# Editing a nanobody against a DUF3240 domain

The surface this nanobody covers combines a helical face, carrying both hydrophobic and acidic side chains, with neighbouring polar loops. It belongs to a DUF3240 domain-containing protein from Chromatiales. All structures and effects on binding described here come from computer prediction, not from laboratory measurement.

Target sequence: MNATRLDDIQEEENEALLTLVLPPALSDMLVDWLLEQPEVEGFISLPVNGHGGSEHSMSAAEKVAGYRKGWMVQTHMPQKAACELLGRLKQQFRGSDVHYWMMPLIVGGHLE

Starting nanobody: EVQLVESGGGLVQAGGSLRLSCVASGIDLGLSANAWYRQPPGNERDWVATILRTMTYYADSVKGRFTVSRDNAKNTLYLQMNSLEPEDTATYYCWDNKGNIWGQGTLVTVSS

Structure prediction before any mutation:
Amino acid sequence: MNATRLDDIQEEENEALLTLVLPPALSDMLVDWLLEQPEVEGFISLPVNGHGGSEHSMSAAEKVAGYRKGWMVQTHMPQKAACELLGRLKQQFRGSDVHYWMMPLIVGGHLE
Amino acid sequence: EVQLVESGGGLVQAGGSLRLSCVASGIDLGLSANAWYRQPPGNERDWVATILRTMTYYADSVKGRFTVSRDNAKNTLYLQMNSLEPEDTATYYCWDNKGNIWGQGTLVTVSS
Repeated sequence: MNATRLDDIQEEENEALLTLVLPPALSDMLVDWLLEQPEVEGFISLPVNGHGGSEHSMSAAEKVAGYRKGWMVQTHMPQKAACELLGRLKQQFRGSDVHYWMMPLIVGGHLE
Repeated sequence: EVQLVESGGGLVQAGGSLRLSCVASGIDLGLSANAWYRQPPGNERDWVATILRTMTYYADSVKGRFTVSRDNAKNTLYLQMNSLEPEDTATYYCWDNKGNIWGQGTLVTVSS
């Protein structure tokens, strides 16, 4: 089929999706911090349930429910910008229980 | 054994002040995020304030009146509560993020 179409889509191939997962007690602090960062044009956030952790890290309510509550943020930007943002995040939020990962975006866009 | 023990609660008149303490043993508060929560009678536990390294963040209802701080040498988290209102009546809990552990709580009653 059309290798050229994939190449056209990949004109933005240096973009990355940055995902952050954090405890709810830190969510407002992180969200306000992110809104101040120039690389962040926007992001989405949603409540999540973390599974597979040790029960000793869970509150009594979490042990009954079988999951740990968290807050997830997703945003995308050029990969170099994401790496620079992560460097600042690591310095500012050292000691937090914020988990992060980054994935390359094949394509991203907005339908007008 | 990991423990958090709150103290400093009591009965105080509206407009008064109290200072709560939370002494940790078996865990180093300085390597983690710490928070205060409160549970008003008959209600759910609400977030009050968080400290991570030098950053502090507060619920809107307590901004300007409460100050969270930490003394790493004493492994102790503090909550200075000024201009207390009857709506501040609650059991106050300290929380350590890394261990996901809570203290047993200290009762604060603000009389009108």

Residues are numbered sequentially along each chain, not by an antibody scheme. Each step edits the binder and is compared with the best design so far.

## CDR3 and the loop around target Ser57

The first step is N100D. The binder's Asn100 rests against target Ser57 and Met58 and hydrogen-bonds to Glu62 and the Ser57 backbone. Predicted affinity is about the same, and the edit is not kept. Asp100 still touches Ser57 but brings a like charge near Glu62, while binder Asn97 trades a hydrogen bond with target Arg68 for one with the Ser96 backbone. These changes may roughly cancel.

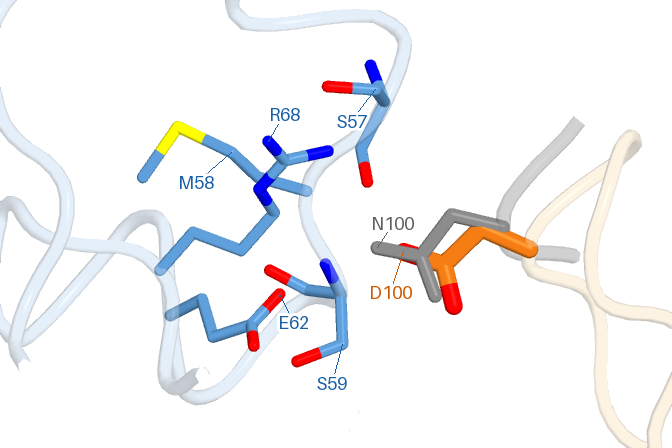
N100D beside target Ser57, Glu62 and Arg68, with the old side chain gray, the new one orange and the target blue. These views use one predicted model apiece and draw its polar contacts as dashes; only those that persist from model to model count as bonds in the text.

## CDR2 and the patch around target Met29

L52P replaces a CDR2 leucine that lies against target Met29, Phe93, Gly95 and Ser96. The variant ranks worse and is dropped. It has no reliable predicted placement, so any reason is an inference: proline has less reach than leucine and also constrains the backbone.

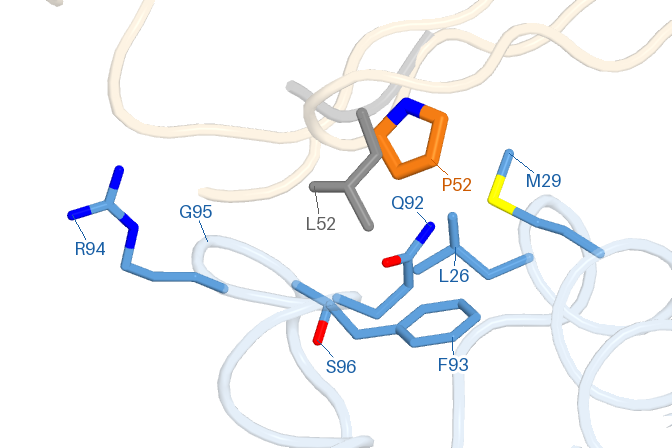
L52P overlaid on the earlier pose, near target Met29 and Phe93.

L52D puts an acid into the same contact with target Met29 and Phe93. This is expected to hurt, so leucine stays. The binding geometry is uncertain, but burying a charge against hydrophobic side chains is usually costly.

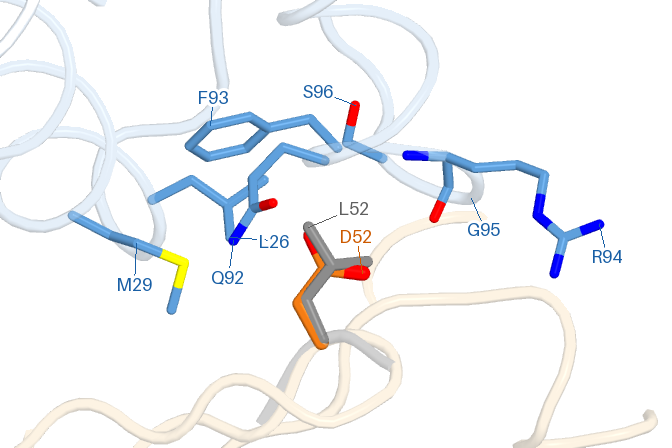
L52D overlaid on the earlier pose, with target Met29, Phe93 and Gly95.

L52Y/G99R enlarges that leucine and replaces a CDR3 glycine that only grazes target His56 and Ser57. The pair comes out behind in the prediction and is discarded. No dependable pose emerges. Tyrosine may be too bulky, though arginine could equally be responsible.

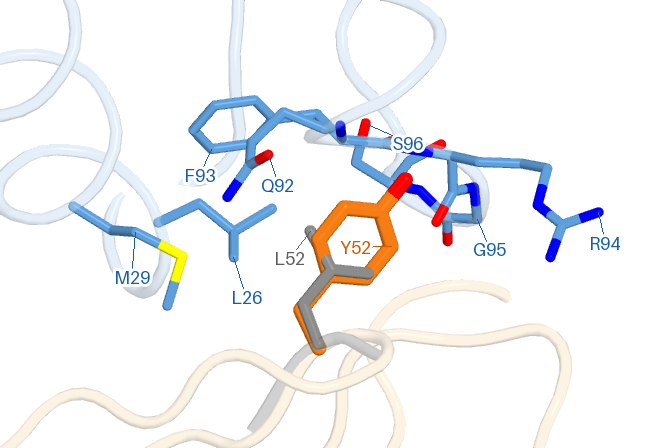
L52Y overlaid on the earlier pose, facing target Leu26, Met29 and Phe93.

T50E changes a CDR2 threonine that hydrogen-bonds to the backbone of target Ala25 and touches Met29. Predicted affinity is lower, and Thr50 remains. The model cannot place the variant with confidence; a longer, charged side chain probably fits poorly so close to the helix.

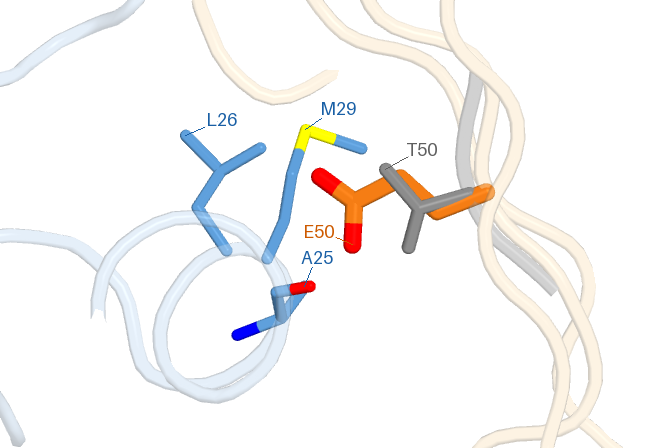
T50E overlaid on the earlier pose, beside target Ala25, Leu26 and Met29.

L52V shortens the leucine against target Met29 and Phe93 while keeping it hydrophobic. It ranks worse and is set aside. Although its pose is uncertain, the result suggests that this patch needs leucine's length and shape as well as its oily character.

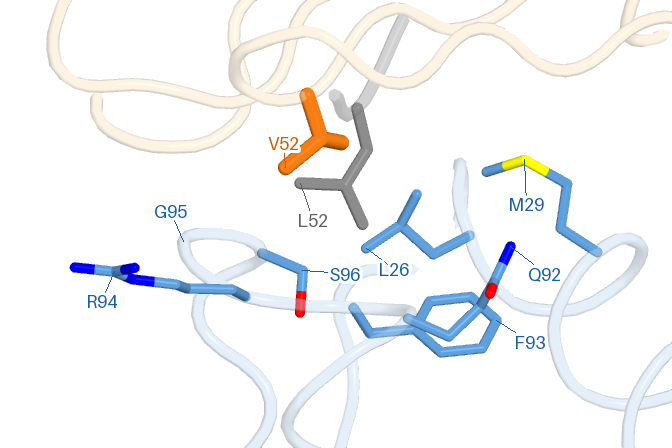
L52V near target Leu26, Met29 and Phe93.

T54E alters a CDR2 threonine with no consistent target contact. The edit is expected to help and joins the best design so far. Glu54 makes no lasting contact either, but binder Arg53 gains a hydrogen bond to the backbone of target Gln91, and binder Asn97 gains one to that of target Ser96. The effect appears indirect, perhaps through the loop's conformation.

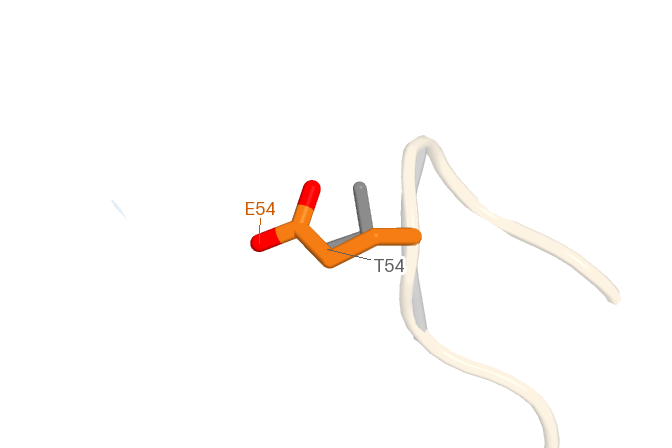
T54E, with no target residue close enough to be drawn.

## Contacts across the CDRs

A35G/Y57F trims a CDR1 alanine that skims target Ala25 and removes the hydroxyl from CDR2 Tyr57, which lies on target Asp28, Met29 and Asp32 and hydrogen-bonds to Asp32. Predicted affinity is far lower, and neither edit is kept. There is no trustworthy pose. Phenylalanine cannot make that hydrogen bond and glycine may loosen the fold, but their effects cannot be separated.

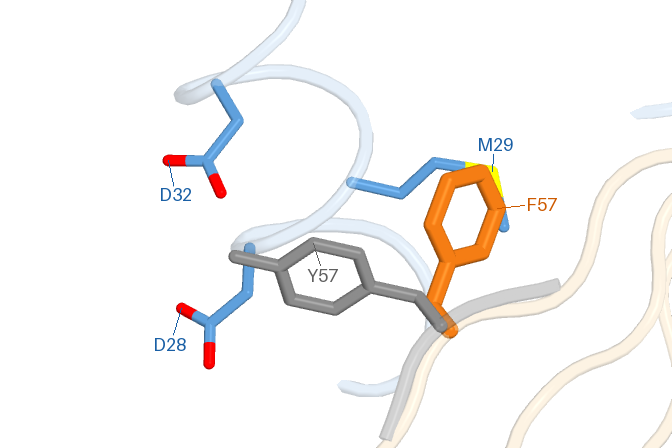
Y57F overlaid on the earlier pose, against target Asp28, Met29 and Asp32.

R53L/N100S changes two polar residues. In CDR2, Arg53 bonds to the backbone of target Gln91 and rests on Arg94 despite their like charges. Asn100 bonds to the backbone of target Ser57 and now also touches Arg68. The pair comes out behind in the prediction and is dropped. Its placement is unclear, but either edit could cost a backbone hydrogen bond.

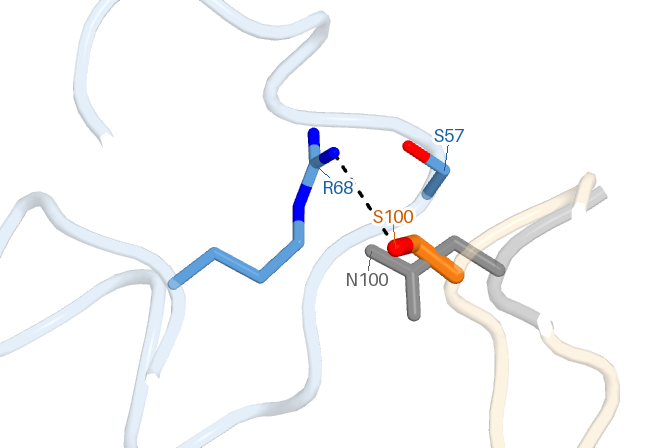
N100S beside target Ser57 and Arg68.

T50G/N100Y removes the threonine side chain by target Ala25 and Met29 and sets an aromatic ring where Asn100 meets target Ser57 and Arg68. This variant ranks far worse and is abandoned. With no settled pose, a gap at position 50 and crowding at position 100 are both plausible causes.

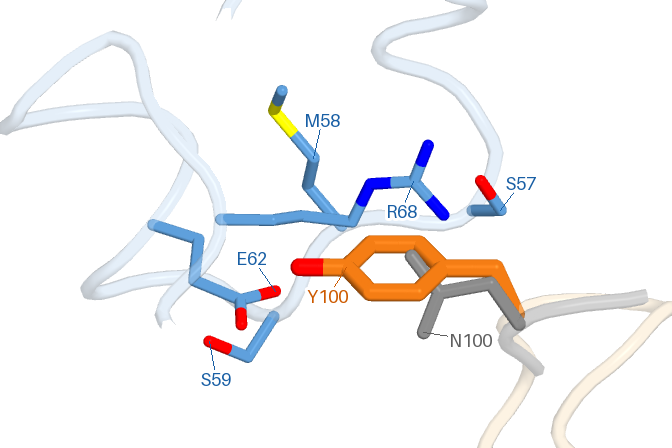
N100Y overlaid on the earlier pose, among target Ser57, Glu62 and Arg68.

## The loop around target Gly95

N97S shortens a CDR3 asparagine that hydrogen-bonds to the backbone of target Ser96. Predicted affinity is higher, and the edit is carried forward. Ser97 bonds to the backbone of target Gly95 instead, suggesting that a small polar group fits more comfortably against this loop.

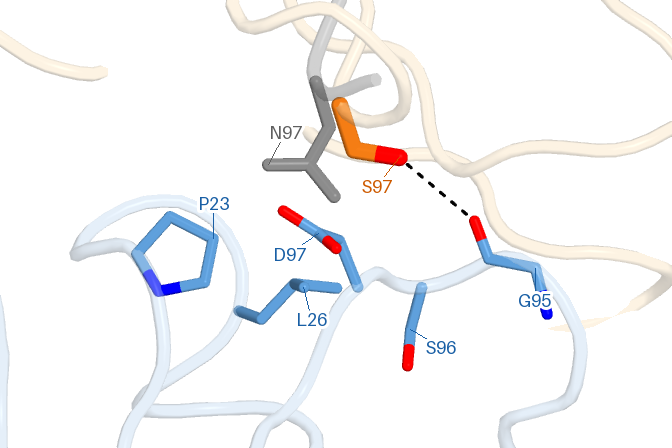
N97S next to target Gly95, Ser96 and Asp97.

S97K replaces that serine, bonded to target Gly95, with a long basic side chain. It is expected to hurt greatly, so serine stays. No clear binding arrangement is found. Target Asp97 offers an opposite charge nearby, but there is probably too little room for lysine.

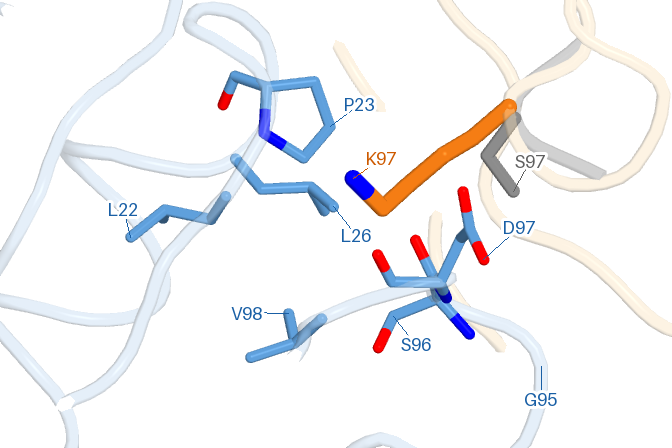
S97K overlaid on the earlier pose, near target Leu26, Gly95 and Asp97.

L31E/G99D adds acids at CDR1 Leu31, which brushes target Gly95, and CDR3 Gly99, which brushes target Ser57. The pair comes out ahead in the prediction, and both edits enter the best design so far. Contacts remain faint: Glu31 with target Arg94 and Gly95, Asp99 with target His56 and Ser57. Attraction to Arg94 may contribute, but the contacts do not explain the gain, and neither edit can be credited alone.

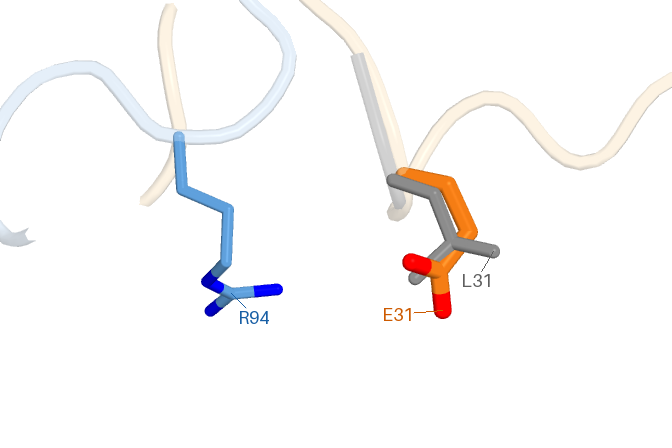
L31E near target Arg94.

## The helical face and its margins

Y57K exchanges the tyrosine that covers target Asp28, Met29 and Asp32 and hydrogen-bonds to Asp32. The variant ranks better and is kept. Lys57 touches the same residues and forms a salt bridge with Asp32. Its hydrocarbon stem likely stands in for the ring, while its positive tip suits the acidic surroundings.

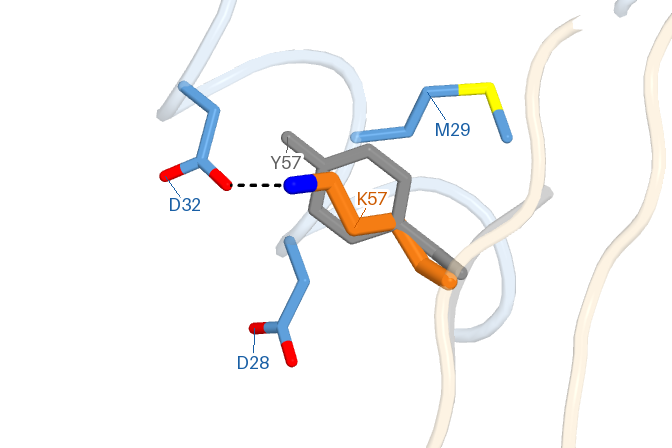
Y57K against target Asp28, Met29 and Asp32.

A33E enlarges a CDR1 alanine that sits on target Leu26 and shares a backbone-to-backbone hydrogen bond with Gly95. Predicted affinity is much lower, and alanine is retained. The pose becomes unreliable, plausibly because so close an approach leaves neither space nor water for a glutamate.

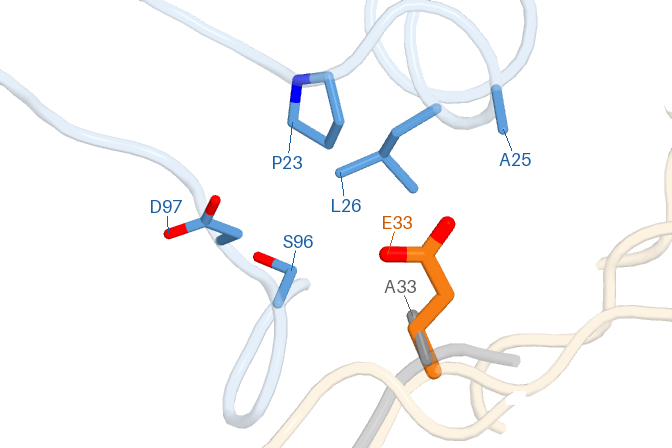
A33E overlaid on the earlier pose, beside target Pro23, Ala25 and Leu26.

L52S makes the leucine on target Met29 and Phe93 small and polar. It comes out far behind in the prediction and is not adopted. The model offers no firm placement, but serine would presumably leave the hydrophobic patch poorly covered.

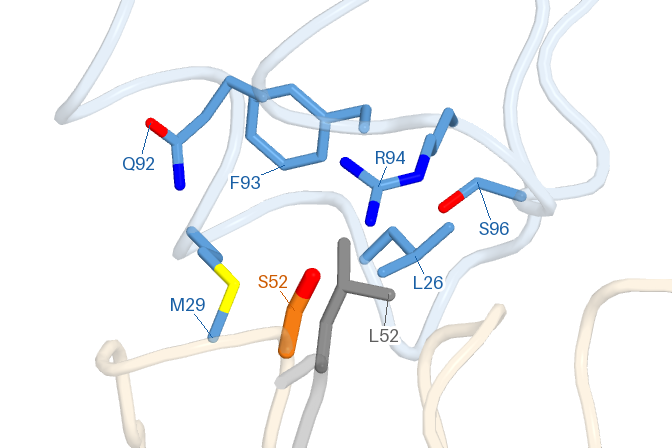
L52S near target Leu26, Met29 and Phe93.

T50R/R53F replaces the threonine against target Ala25 and Met29, together with the arginine that now bonds to the backbones of target Gln91, Gln92 and Arg94. The pair ranks far worse and is discarded. Its geometry is unresolved. Arginine may crowd position 50, and phenylalanine has no side-chain hydrogen-bond donor, so either could be at fault.

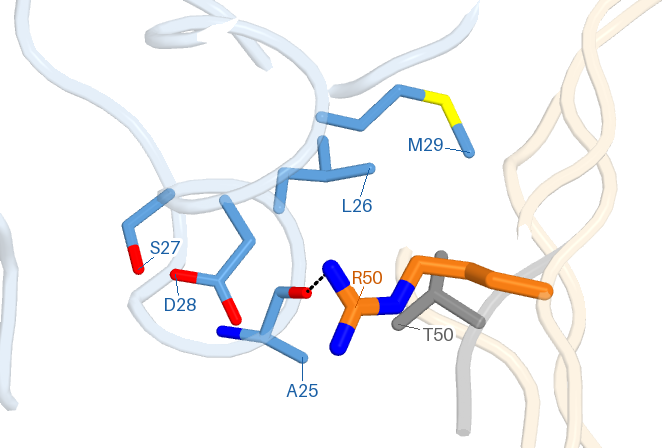
T50R beside target Ala25, Asp28 and Met29.

D99E lengthens the CDR3 acid that lightly touches target Ser57. Predicted affinity is essentially unchanged, and Asp99 stays. Glu99 grazes target His56 instead. Elsewhere, binder Tyr37 loses a hydrogen bond to the backbone of target Ala25, and binder Ser97 and Trp102 lose contact with target Ser96 and Ser59, respectively. The contacts do not explain why these losses carry no apparent cost.

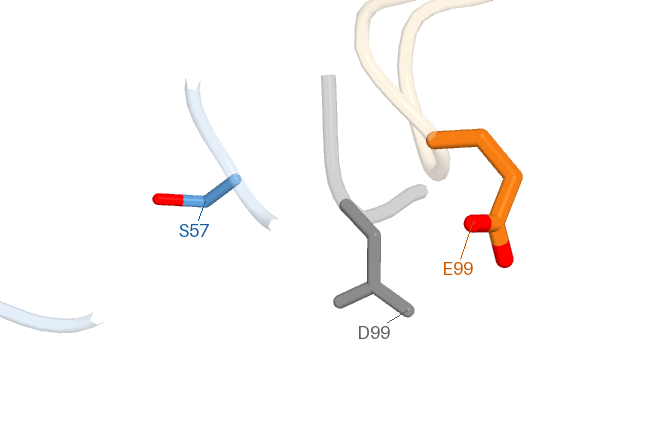
D99E near target Ser57.

## What this target wants

The best design overall carries L31E/T54E/Y57K/N97S/G99D. It ranks far better than the starting nanobody in the prediction, and its interface is modelled with confidence.

Final nanobody: EVQLVESGGGLVQAGGSLRLSCVASGIDLGESANAWYRQPPGNERDWVATILREMTKYADSVKGRFTVSRDNAKNTLYLQMNSLEPEDTATYYCWDSKDNIWGQGTLVTVSS

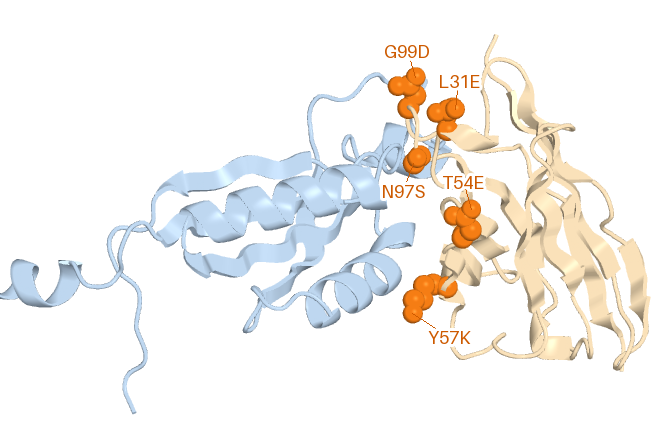
The whole final complex, with the target pale blue, the binder pale orange and the side chains that differ from the start as orange spheres.

The predictions favor a closely fitted core over the target's helical face. Binder position 52 prefers leucine against target Met29 and Phe93, with compact Ala33 on target Leu26 and Thr50 bonded to the target's Ala25 backbone. Binder Tyr37, Trp47, Met55 and Trp95 complete this core, though no step tests them.

Around the core, the predictions favor lysine at binder position 57 to pair with target Asp32, and a small polar serine at 97 for the target's Gly95 backbone. Binder Arg53 and Asn100 supply further backbone hydrogen bonds, although Arg53 is only changed alongside other edits and aspartate does about as well at 100. At the rim, glutamate is favored at binder position 54, and acids at 31 and 99 are favored as a pair.

The changes to avoid, by these predictions, are shrinking Leu52 or making it polar, and forcing long charged side chains into binder positions 33, 50 or 97.